Designing a minibinder against PqqD

The binder covers a broad surface of coenzyme PQQ synthesis protein D (PqqD), taking in a set of strands, their connecting loops and a largely nonpolar patch among the helices. It is a 66-residue minibinder with a long opening loop and two helices. All structures and binding outcomes here come from computational prediction rather than experiment.

Target sequence: METTGAEFRLRPDVSMAETDYGLVLLDGRNGEYWQLNDTAAQIVQRLLDGHSPDEVVRFLVSEYEVTSADAERDVAELVAGMLESGMVTR

Starting binder: SFNFFNDGEQGPGGQRLTIPMARKILALAEKALKKAKEKGDKRKERETKEVIKEARRKLKKLEAAQ

Predicted structure:
């Protein structure tokens, strides 16, 4: 699955499921997994759907009563962590 | 700042799948699949089925190596 303008996309061998406690990602090649809580799941799924980081920051500010600056930092950190994990690619 | 990981989860590196975790992932994914089917959400249904398939495959391998 791929959208134009997305920050990143899942690598082909990675599967994901939205669960009651967030998002699970499972790498079918190496058997590693990630569990993300609900907040991270909402960020990641919006980015995978092609929403911009600015759109995600506005969502976070509206839903969680955090500052825009904190939300920007948190989104940037999550994106960097996802890329480092090897489960997503740009 | 937000915490992005559930209790006991680590930062950006993935974790090696264990038998207990594979069973936990299966249980969570099977519940999510039931919900996706009830809502008619075909994308979530397809995605969740892939997690179940992969988790079952890994669990079988882990159990055989035990």
């Amino acid at each position: 699955m791929e959208t134009t303008g997305a920050e990143f996309r899942l690598r082909p061998d990675v599967s994901m499921a939205e669960t009651d406690y967030g998002l699970v990602l499972l790498d079918g090649r190496n058997g590693e997994y990630w569990q993300l809580n609900d907040t991270a799941a909402q960020i990641v799924q919006r980015l995978l759907d092609g929403h911009s980081p600015d759109e995600v920051v506005r969502f976070l500010v509206s839903e969680y009563e955090v500052t825009s600056a904190d939300a920007e930092r948190d989104v940037a950190e999550l994106v960097a962590g996802m890329l480092e994990s090897g489960m997503v690619t740009r | 700042s937000f915490n992005f990981f559930n209790d006991g989860e680590q930062g950006p590196g993935g974790q090696r799948l264990t038998i207990p975790m594979a069973r936990k992932i299966l249980a969570l994914a099977e519940k999510a699949l039931k919900k996706a089917k009830e809502k008619g959400d075909k994308r979530k249904e397809r995605e969740t089925k892939e997690v179940i398939k992969e988790a079952r495959r890994k669990l079988k391998k882990l159990e055989a190596a035990q």

Each round makes swaps in the parent sequence, meaning the best binder so far. Residues belong to the binder unless marked as the target's.

Round 1. Problem: K24 in helix 1 has no lasting target contact, while V51 in helix 2 rests on target S15, M16 and A17. Is K24->I + V51->F a good or bad idea for binding? Solution: Good; predicted affinity rises, and this becomes the parent sequence. I24 finds no steady partner, but F51 keeps the valine's contacts and adds target V24 and L26. The larger ring probably covers these nonpolar strand residues better, though neither swap is tested alone.

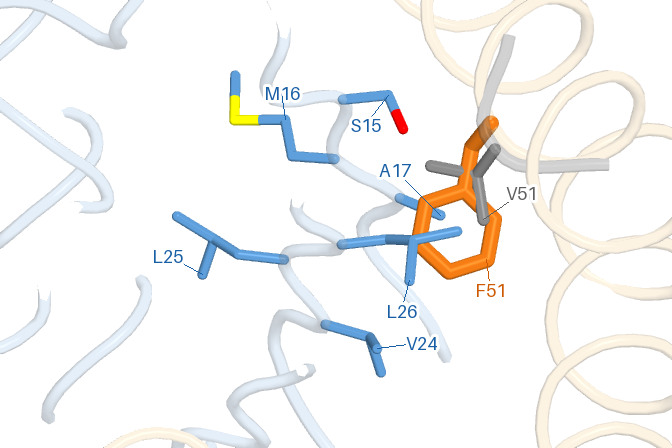
V51->F beside target S15, M16, A17, V24 and L26, with the old side chain gray, the new one orange and target residues blue. These views use one predicted model apiece and draw its polar contacts as dashes; the text goes by what most predictions agree on, which may be fewer bonds.

Round 2. Problem: In the loop, F5 lies against target W34 and L36, and G14 grazes target E32, Y33 and W34. K35 in helix 1 forms a salt bridge with target D20. What is the verdict on F5->Y + G14->N + K35->T? Solution: Indifferent: no real predicted change, so the parent stays. Y5 keeps the same partners, N14 hydrogen-bonds to target E32 and the S85 backbone, and T35 loses the bridge. Gain and loss may cancel.

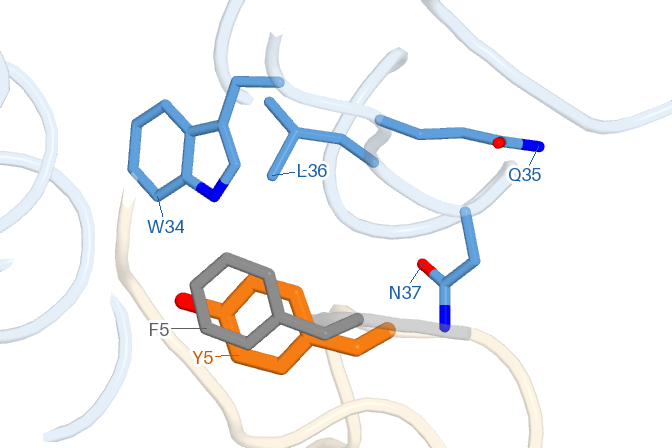
F5->Y beside target W34, Q35, L36 and N37.

Round 3. Problem: In the loop, F2 nestles among target T39, L60, Y64, V66 and D74, while G11 skims target W34. Would F2->V + G11->F compromise the binder's hold? Solution: Unlikely; the modelled hold is similar, and the parent stays. V2 retains only target T39 and D74, while F11 reaches target L36, L78, G81, M82 and M87. The new nonpolar contact may offset what the smaller valine gives up.

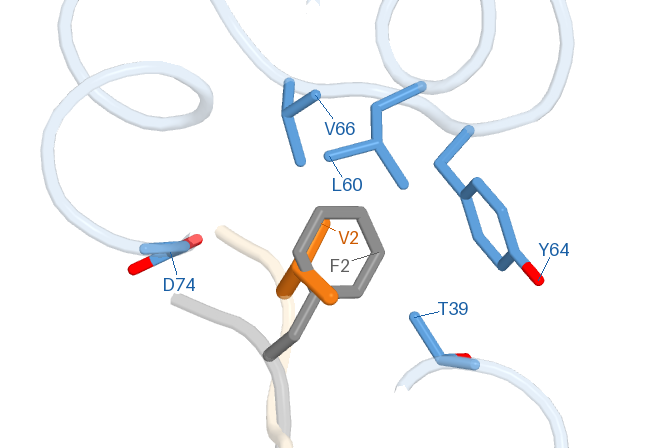
F2->V among target T39, L60, Y64, V66 and D74.

Round 4. Problem: Loop residue L17 leans on target Y33, and R43 in helix 2 pairs with target D49. Should L17->V + R43->L leave binding intact or change it? Solution: Predicted binding changes greatly for the worse, and the parent is kept. The variant cannot be placed reliably, so its contacts are unknown. Leucine cannot form the salt bridge, and valine may be too short for the tyrosine; either could matter.

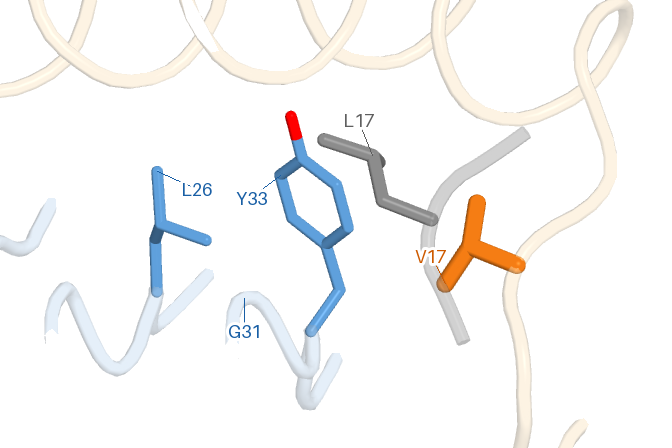
L17->V near target L26, G31 and Y33.

Round 5. Problem: Loop residue R16 brushes target Y33, A29 in helix 1 brushes target A17 and T19, and E50 in helix 2 just reaches target S15. Does R16->K + A29->L + E50->L bind more tightly or loosely than the parent sequence? Solution: Far more loosely, by prediction, so it is dropped. No dependable arrangement emerges. Leucine might crowd the space around position 29, but such faint original contacts do not explain the result.

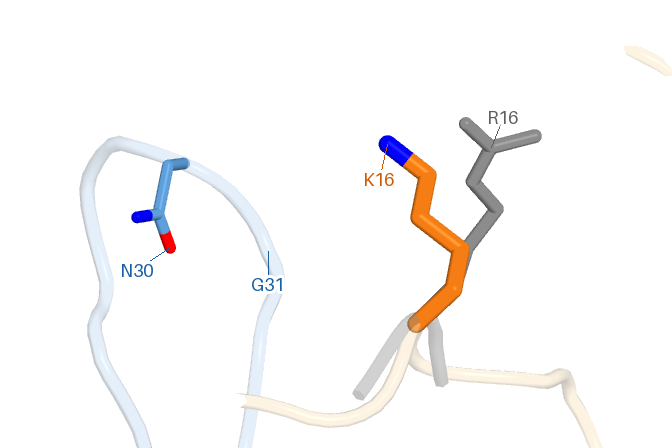
R16->K near target N30 and G31.

Round 6. Problem: In the loop, S1 grazes target D70 and D74, while P12 meets target W34 and G81, with a backbone hydrogen bond to the tryptophan. F51 covers the target's strand patch of S15, M16, A17, V24 and L26. Would S1->A + P12->D + F51->G destabilise the complex? Solution: Yes, severe destabilisation is predicted, and the parent stays. The binder's placement becomes uncertain. Removing the ring is a plausible cause, although the charge at position 12 may contribute.

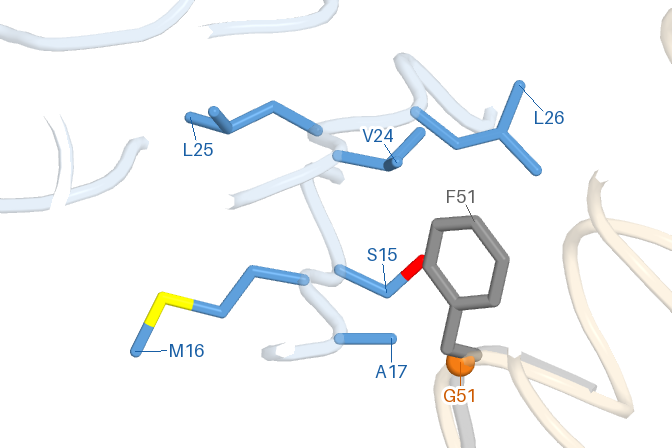
F51->G, overlaid on the parent's pose, with target S15, M16, A17, V24 and L26.

Round 7. Problem: P12 again starts against target W34 and G81, and F51 on the strand patch. Is P12->I + F51->L a good or bad idea? Solution: Neither, really; computed binding holds steady, and the parent remains. I12 preserves the backbone bond. L51 keeps the patch except target L26, and binder T48 gains contact with target A17. Leucine seems an adequate nonpolar substitute here.

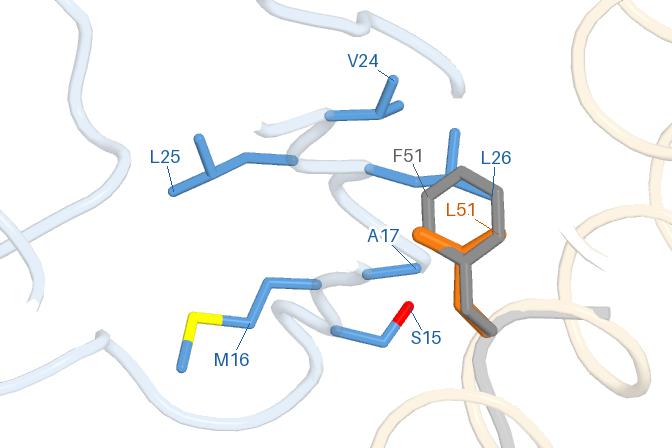
F51->L against target S15, M16, A17, V24 and L26.

Round 8. Problem: Loop residue Q15 lies along target Y33, hydrogen-bonding through both backbone and side chain, while F51 covers the strand patch. What is the verdict on Q15->K + F51->I? Solution: Unfavorable: much weaker predicted binding, so the parent stays. There is no trustworthy structure to inspect. Lysine may disturb the pairing with the tyrosine, or isoleucine may fit poorly, although valine and leucine both sit on this patch in other designs.

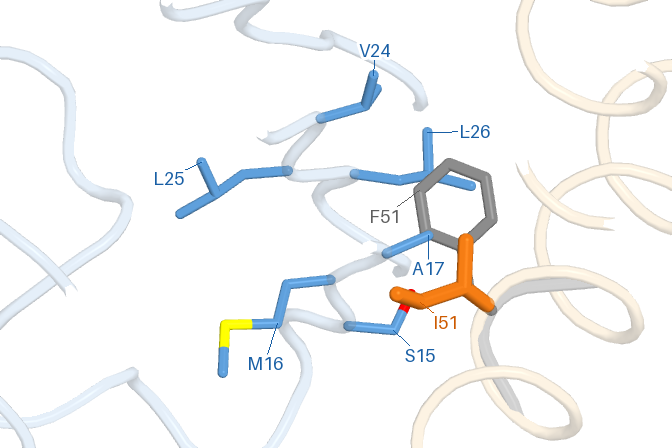
F51->I, overlaid on the parent's pose, with target S15, M16, A17, V24 and L26.

Round 9. Problem: R16 in the loop only skims target Y33, whereas F51 sits squarely on the strand patch. Would R16->A + F51->H compromise the hold? Solution: Yes, the predicted hold is far weaker, and the swaps are discarded. The binder has no reliable placement. Polar histidine may suit the patch poorly, but R16 also changes in round 5, so its loss cannot be dismissed.

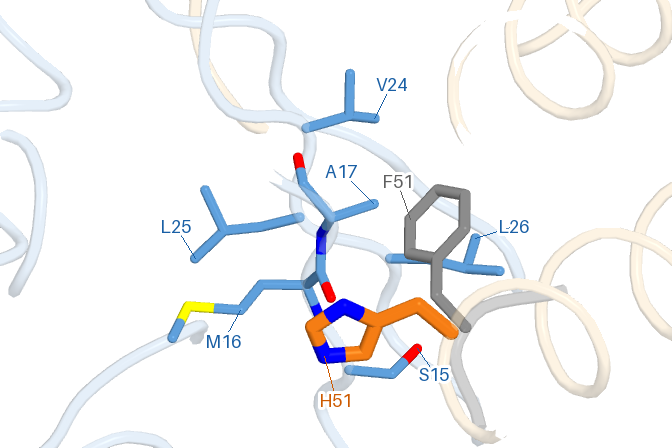
F51->H, overlaid on the parent's pose, with target S15, M16, A17, V24 and L26.

Round 10. Problem: In the loop, N6 hydrogen-bonds to the backbone of target Y21, and G14 grazes target E32, Y33 and W34. Should N6->L + G14->H leave binding intact or change it? Solution: Expect a change for the worse; the parent stays. L6 meets target Q35 and N37 but loses the bond. H14 hydrogen-bonds to target E32 and contacts target W34, S85 and M87. Losing the asparagine's bond may outweigh these additions, though the swaps are not separated.

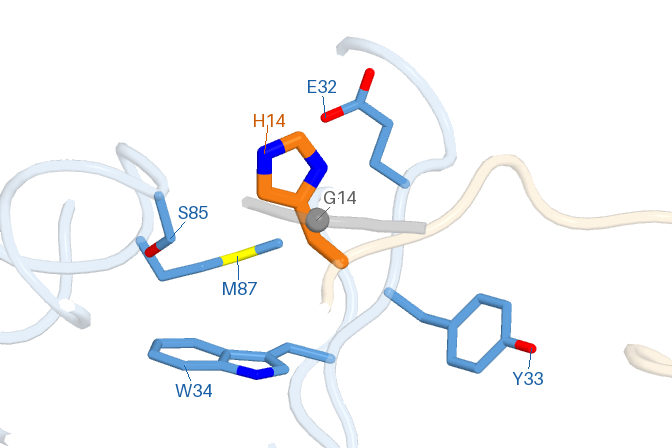
G14->H beside target E32, Y33, W34, S85 and M87.

Round 11. Problem: S1 at the chain's tip hardly reaches target D70 and D74, and E50 in helix 2 skims target S15. Would S1->A + E50->D destabilise the complex? Solution: No, modelled stability is about the same, and the parent is kept. A1 and D50 remain marginal contacts of target D74 and S15 respectively, so probably little is at stake in these modest changes.

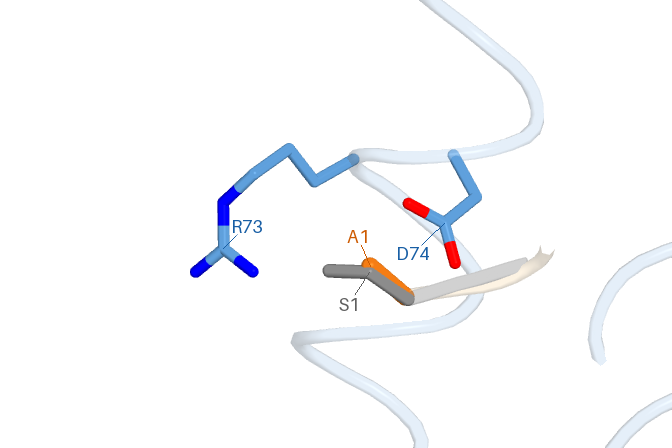
S1->A near target R73 and D74.

Round 12. Problem: Loop residue P12 meets target W34 and G81, and I25 in helix 1 rests on target V24 and Y33. Is P12->I + I25->W a good or bad idea? Solution: Neither; predicted affinity holds steady, and the parent stays. W25 additionally reaches target T19, Y21 and Q35, while I12 now only brushes target W34. There appears to be room for tryptophan, but any benefit may be offset in the loop.

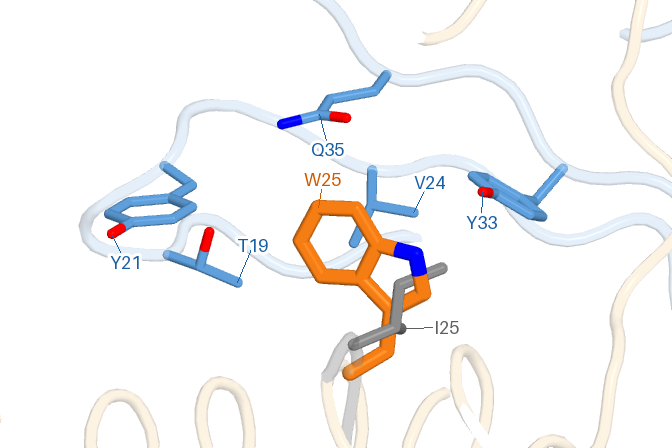
I25->W among target T19, Y21, V24, Y33 and Q35.

Round 13. Problem: Loop residue F4 sits among target A40, I43, D74 and L78, its backbone bonded to target N37. K44 in helix 2 pairs with target E18. What is the verdict on F4->L + K44->R? Solution: Indifferent: no real computed change, so the parent remains. L4 loses target I43 and the backbone bond, while R44 keeps the salt bridge and hydrogen-bonds to target Q45. Each swap preserves its side chain's character, which may explain the tolerance.

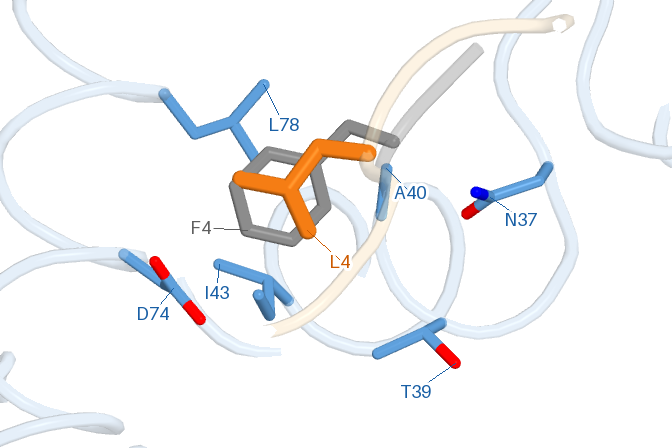
F4->L beside target N37, A40, I43, D74 and L78.

Round 14. Problem: F2 and F4 cover the target's helical side, including its L60, Y64, I43 and L78, and K44 pairs with target E18. Would F2->L + F4->I + K44->N compromise the hold? Solution: Unlikely; the predicted hold is similar, and the parent stays. Yet L2 and I4 have no lasting contacts, N44 scarcely reaches target E18, and binder N6 loses its bond to target Y21. The contacts do not explain this outcome.

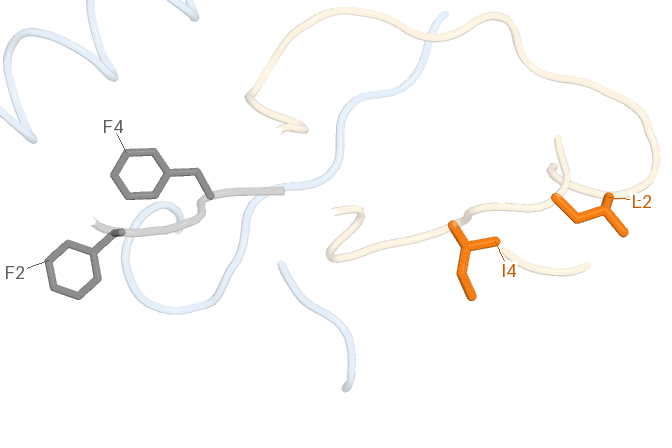
F4->I and F2->L, with the old binder overlaid on the new pose and no target residue near enough to draw.

Round 15. Problem: F4 occupies the patch around target A40, I43 and L78, and A32 in helix 1 grazes target E18 and T19. Does F4->Q + A32->L bind more tightly or loosely than the parent sequence? Solution: Far more loosely in the prediction, so the parent is kept. The variant's position is unresolved. Glutamine may be too polar for the patch, or leucine too bulky at position 32.

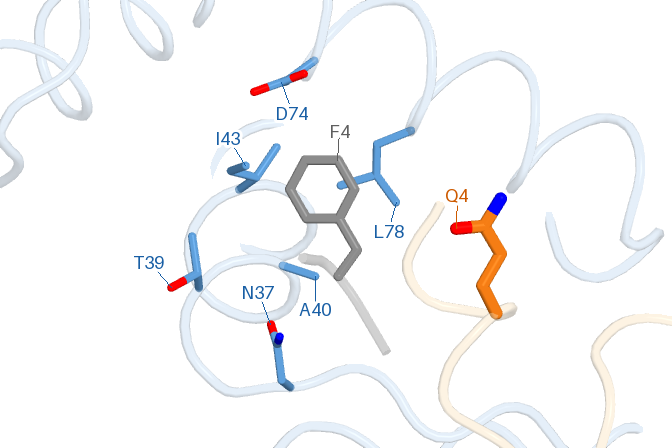
F4->Q, overlaid on the parent's pose, with target N37, A40, I43, D74 and L78.

Round 16. Problem: Loop residue F2 contacts target T39, L60, Y64, V66 and D74, and E50 in helix 2 skims target S15. Would F2->L + E50->R destabilise the complex? Solution: No, the complex is predicted to be stabilised, and this becomes the parent sequence. L2 keeps target L60, Y64 and V66 and the backbone bond to target D74. R50 settles against target S15, and binder F4 gains target T39. Arginine's reach may help, but the swaps share the credit.

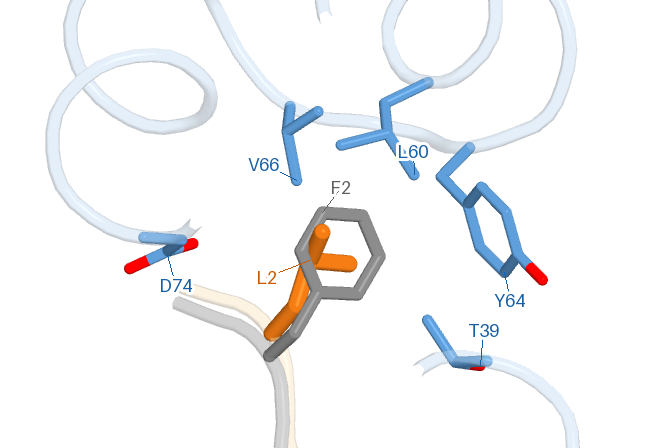
F2->L among target T39, L60, Y64, V66 and D74.

Round 17. Problem: Loop residue G14 grazes target E32, Y33 and W34. In helix 2, K44 pairs with target E18, and K58 touches target G28 and G31, hydrogen-bonding to the former's backbone. Is G14->P + K44->R + K58->L a good or bad idea? Solution: Good; predicted affinity rises, and all three swaps enter the parent sequence. P14 fits against target E32, W34, S85 and M87, R44 keeps the bridge, and L58 lies on target L26 and G31. A stiffer loop and added nonpolar contact may both contribute.

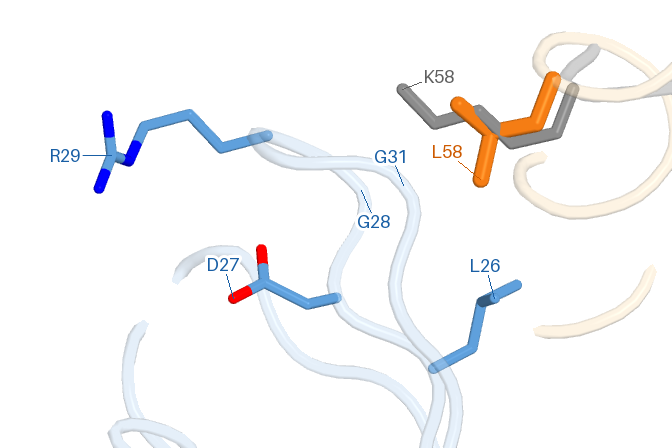
K58->L near target L26, G28 and G31.

Round 18. Problem: In helix 2, R50 now hydrogen-bonds to the backbone of target P12 and V14 and rests on target S15, while E54 brushes target S15, L26 and G28. What is the verdict on R50->S + E54->Q? Solution: Indifferent: no real predicted change, and the parent stays. S50 loses those bonds, but Q54 hydrogen-bonds to target S15 and the D13 backbone and meets target L26 and G28. One set of polar contacts may replace the other.

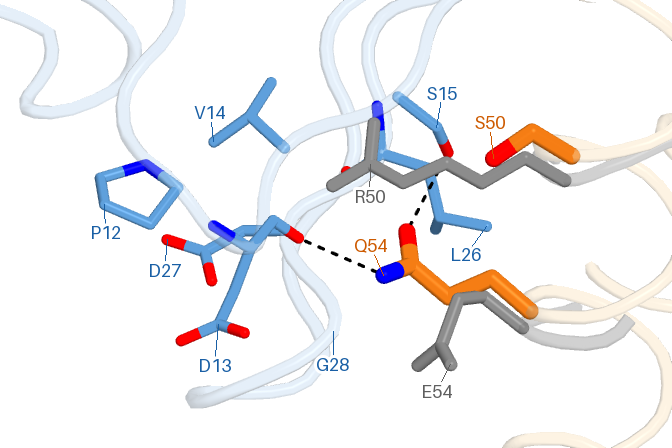
E54->Q and R50->S beside target P12, D13, V14, S15, L26 and G28.

The best design comes from round 17 and carries F2->L + G14->P + K24->I + K44->R + E50->R + V51->F + K58->L. It is predicted to bind far better than the starting binder, with a confidently modelled interface.

Final binder: SLNFFNDGEQGPGPQRLTIPMARIILALAEKALKKAKEKGDKRRERETKRFIKEARRLLKKLEAAQ

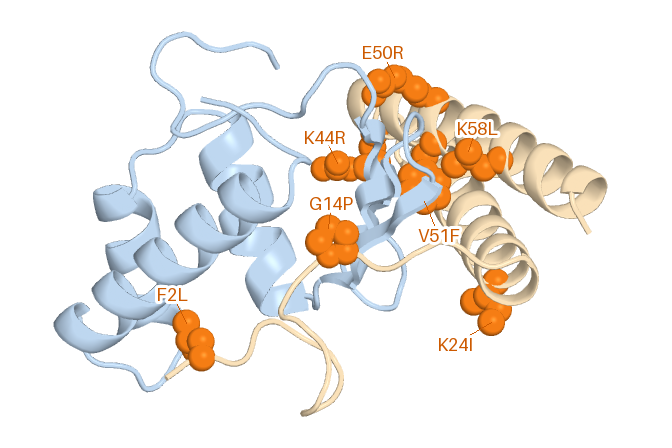
The final complex, with the target pale blue, the binder pale orange and side chains that differ from the start as orange spheres.

Against PqqD, the predictions favor nonpolar cover for the strands: phenylalanine or leucine at binder position 51, L58 beside target L26, and L17, M21 and I25 around target Y33. In the loop, they favor P14 near target W34 and nonpolar residues at positions 2 and 4, although round 14 leaves the importance of that pair uncertain.

The favored design also retains polar links. Its Q15 and L17 backbones pair with target Y33 and G31, N6 bonds to target Y21, and R50 reaches the target backbone near S15, a role Q54 may be able to take over. Positive side chains at positions 31 and 35 face target D20, while those at 43 and 44 face target D49 and E18.

The predictions disfavor designs that put glycine, histidine or isoleucine at 51, glutamine at 4, aspartate at 12 or lysine at 15, enlarge A29 or A32 to leucine, or replace N6, R16, L17 or R43. Each of those swaps comes with others, so each is a reason for caution rather than an established cause.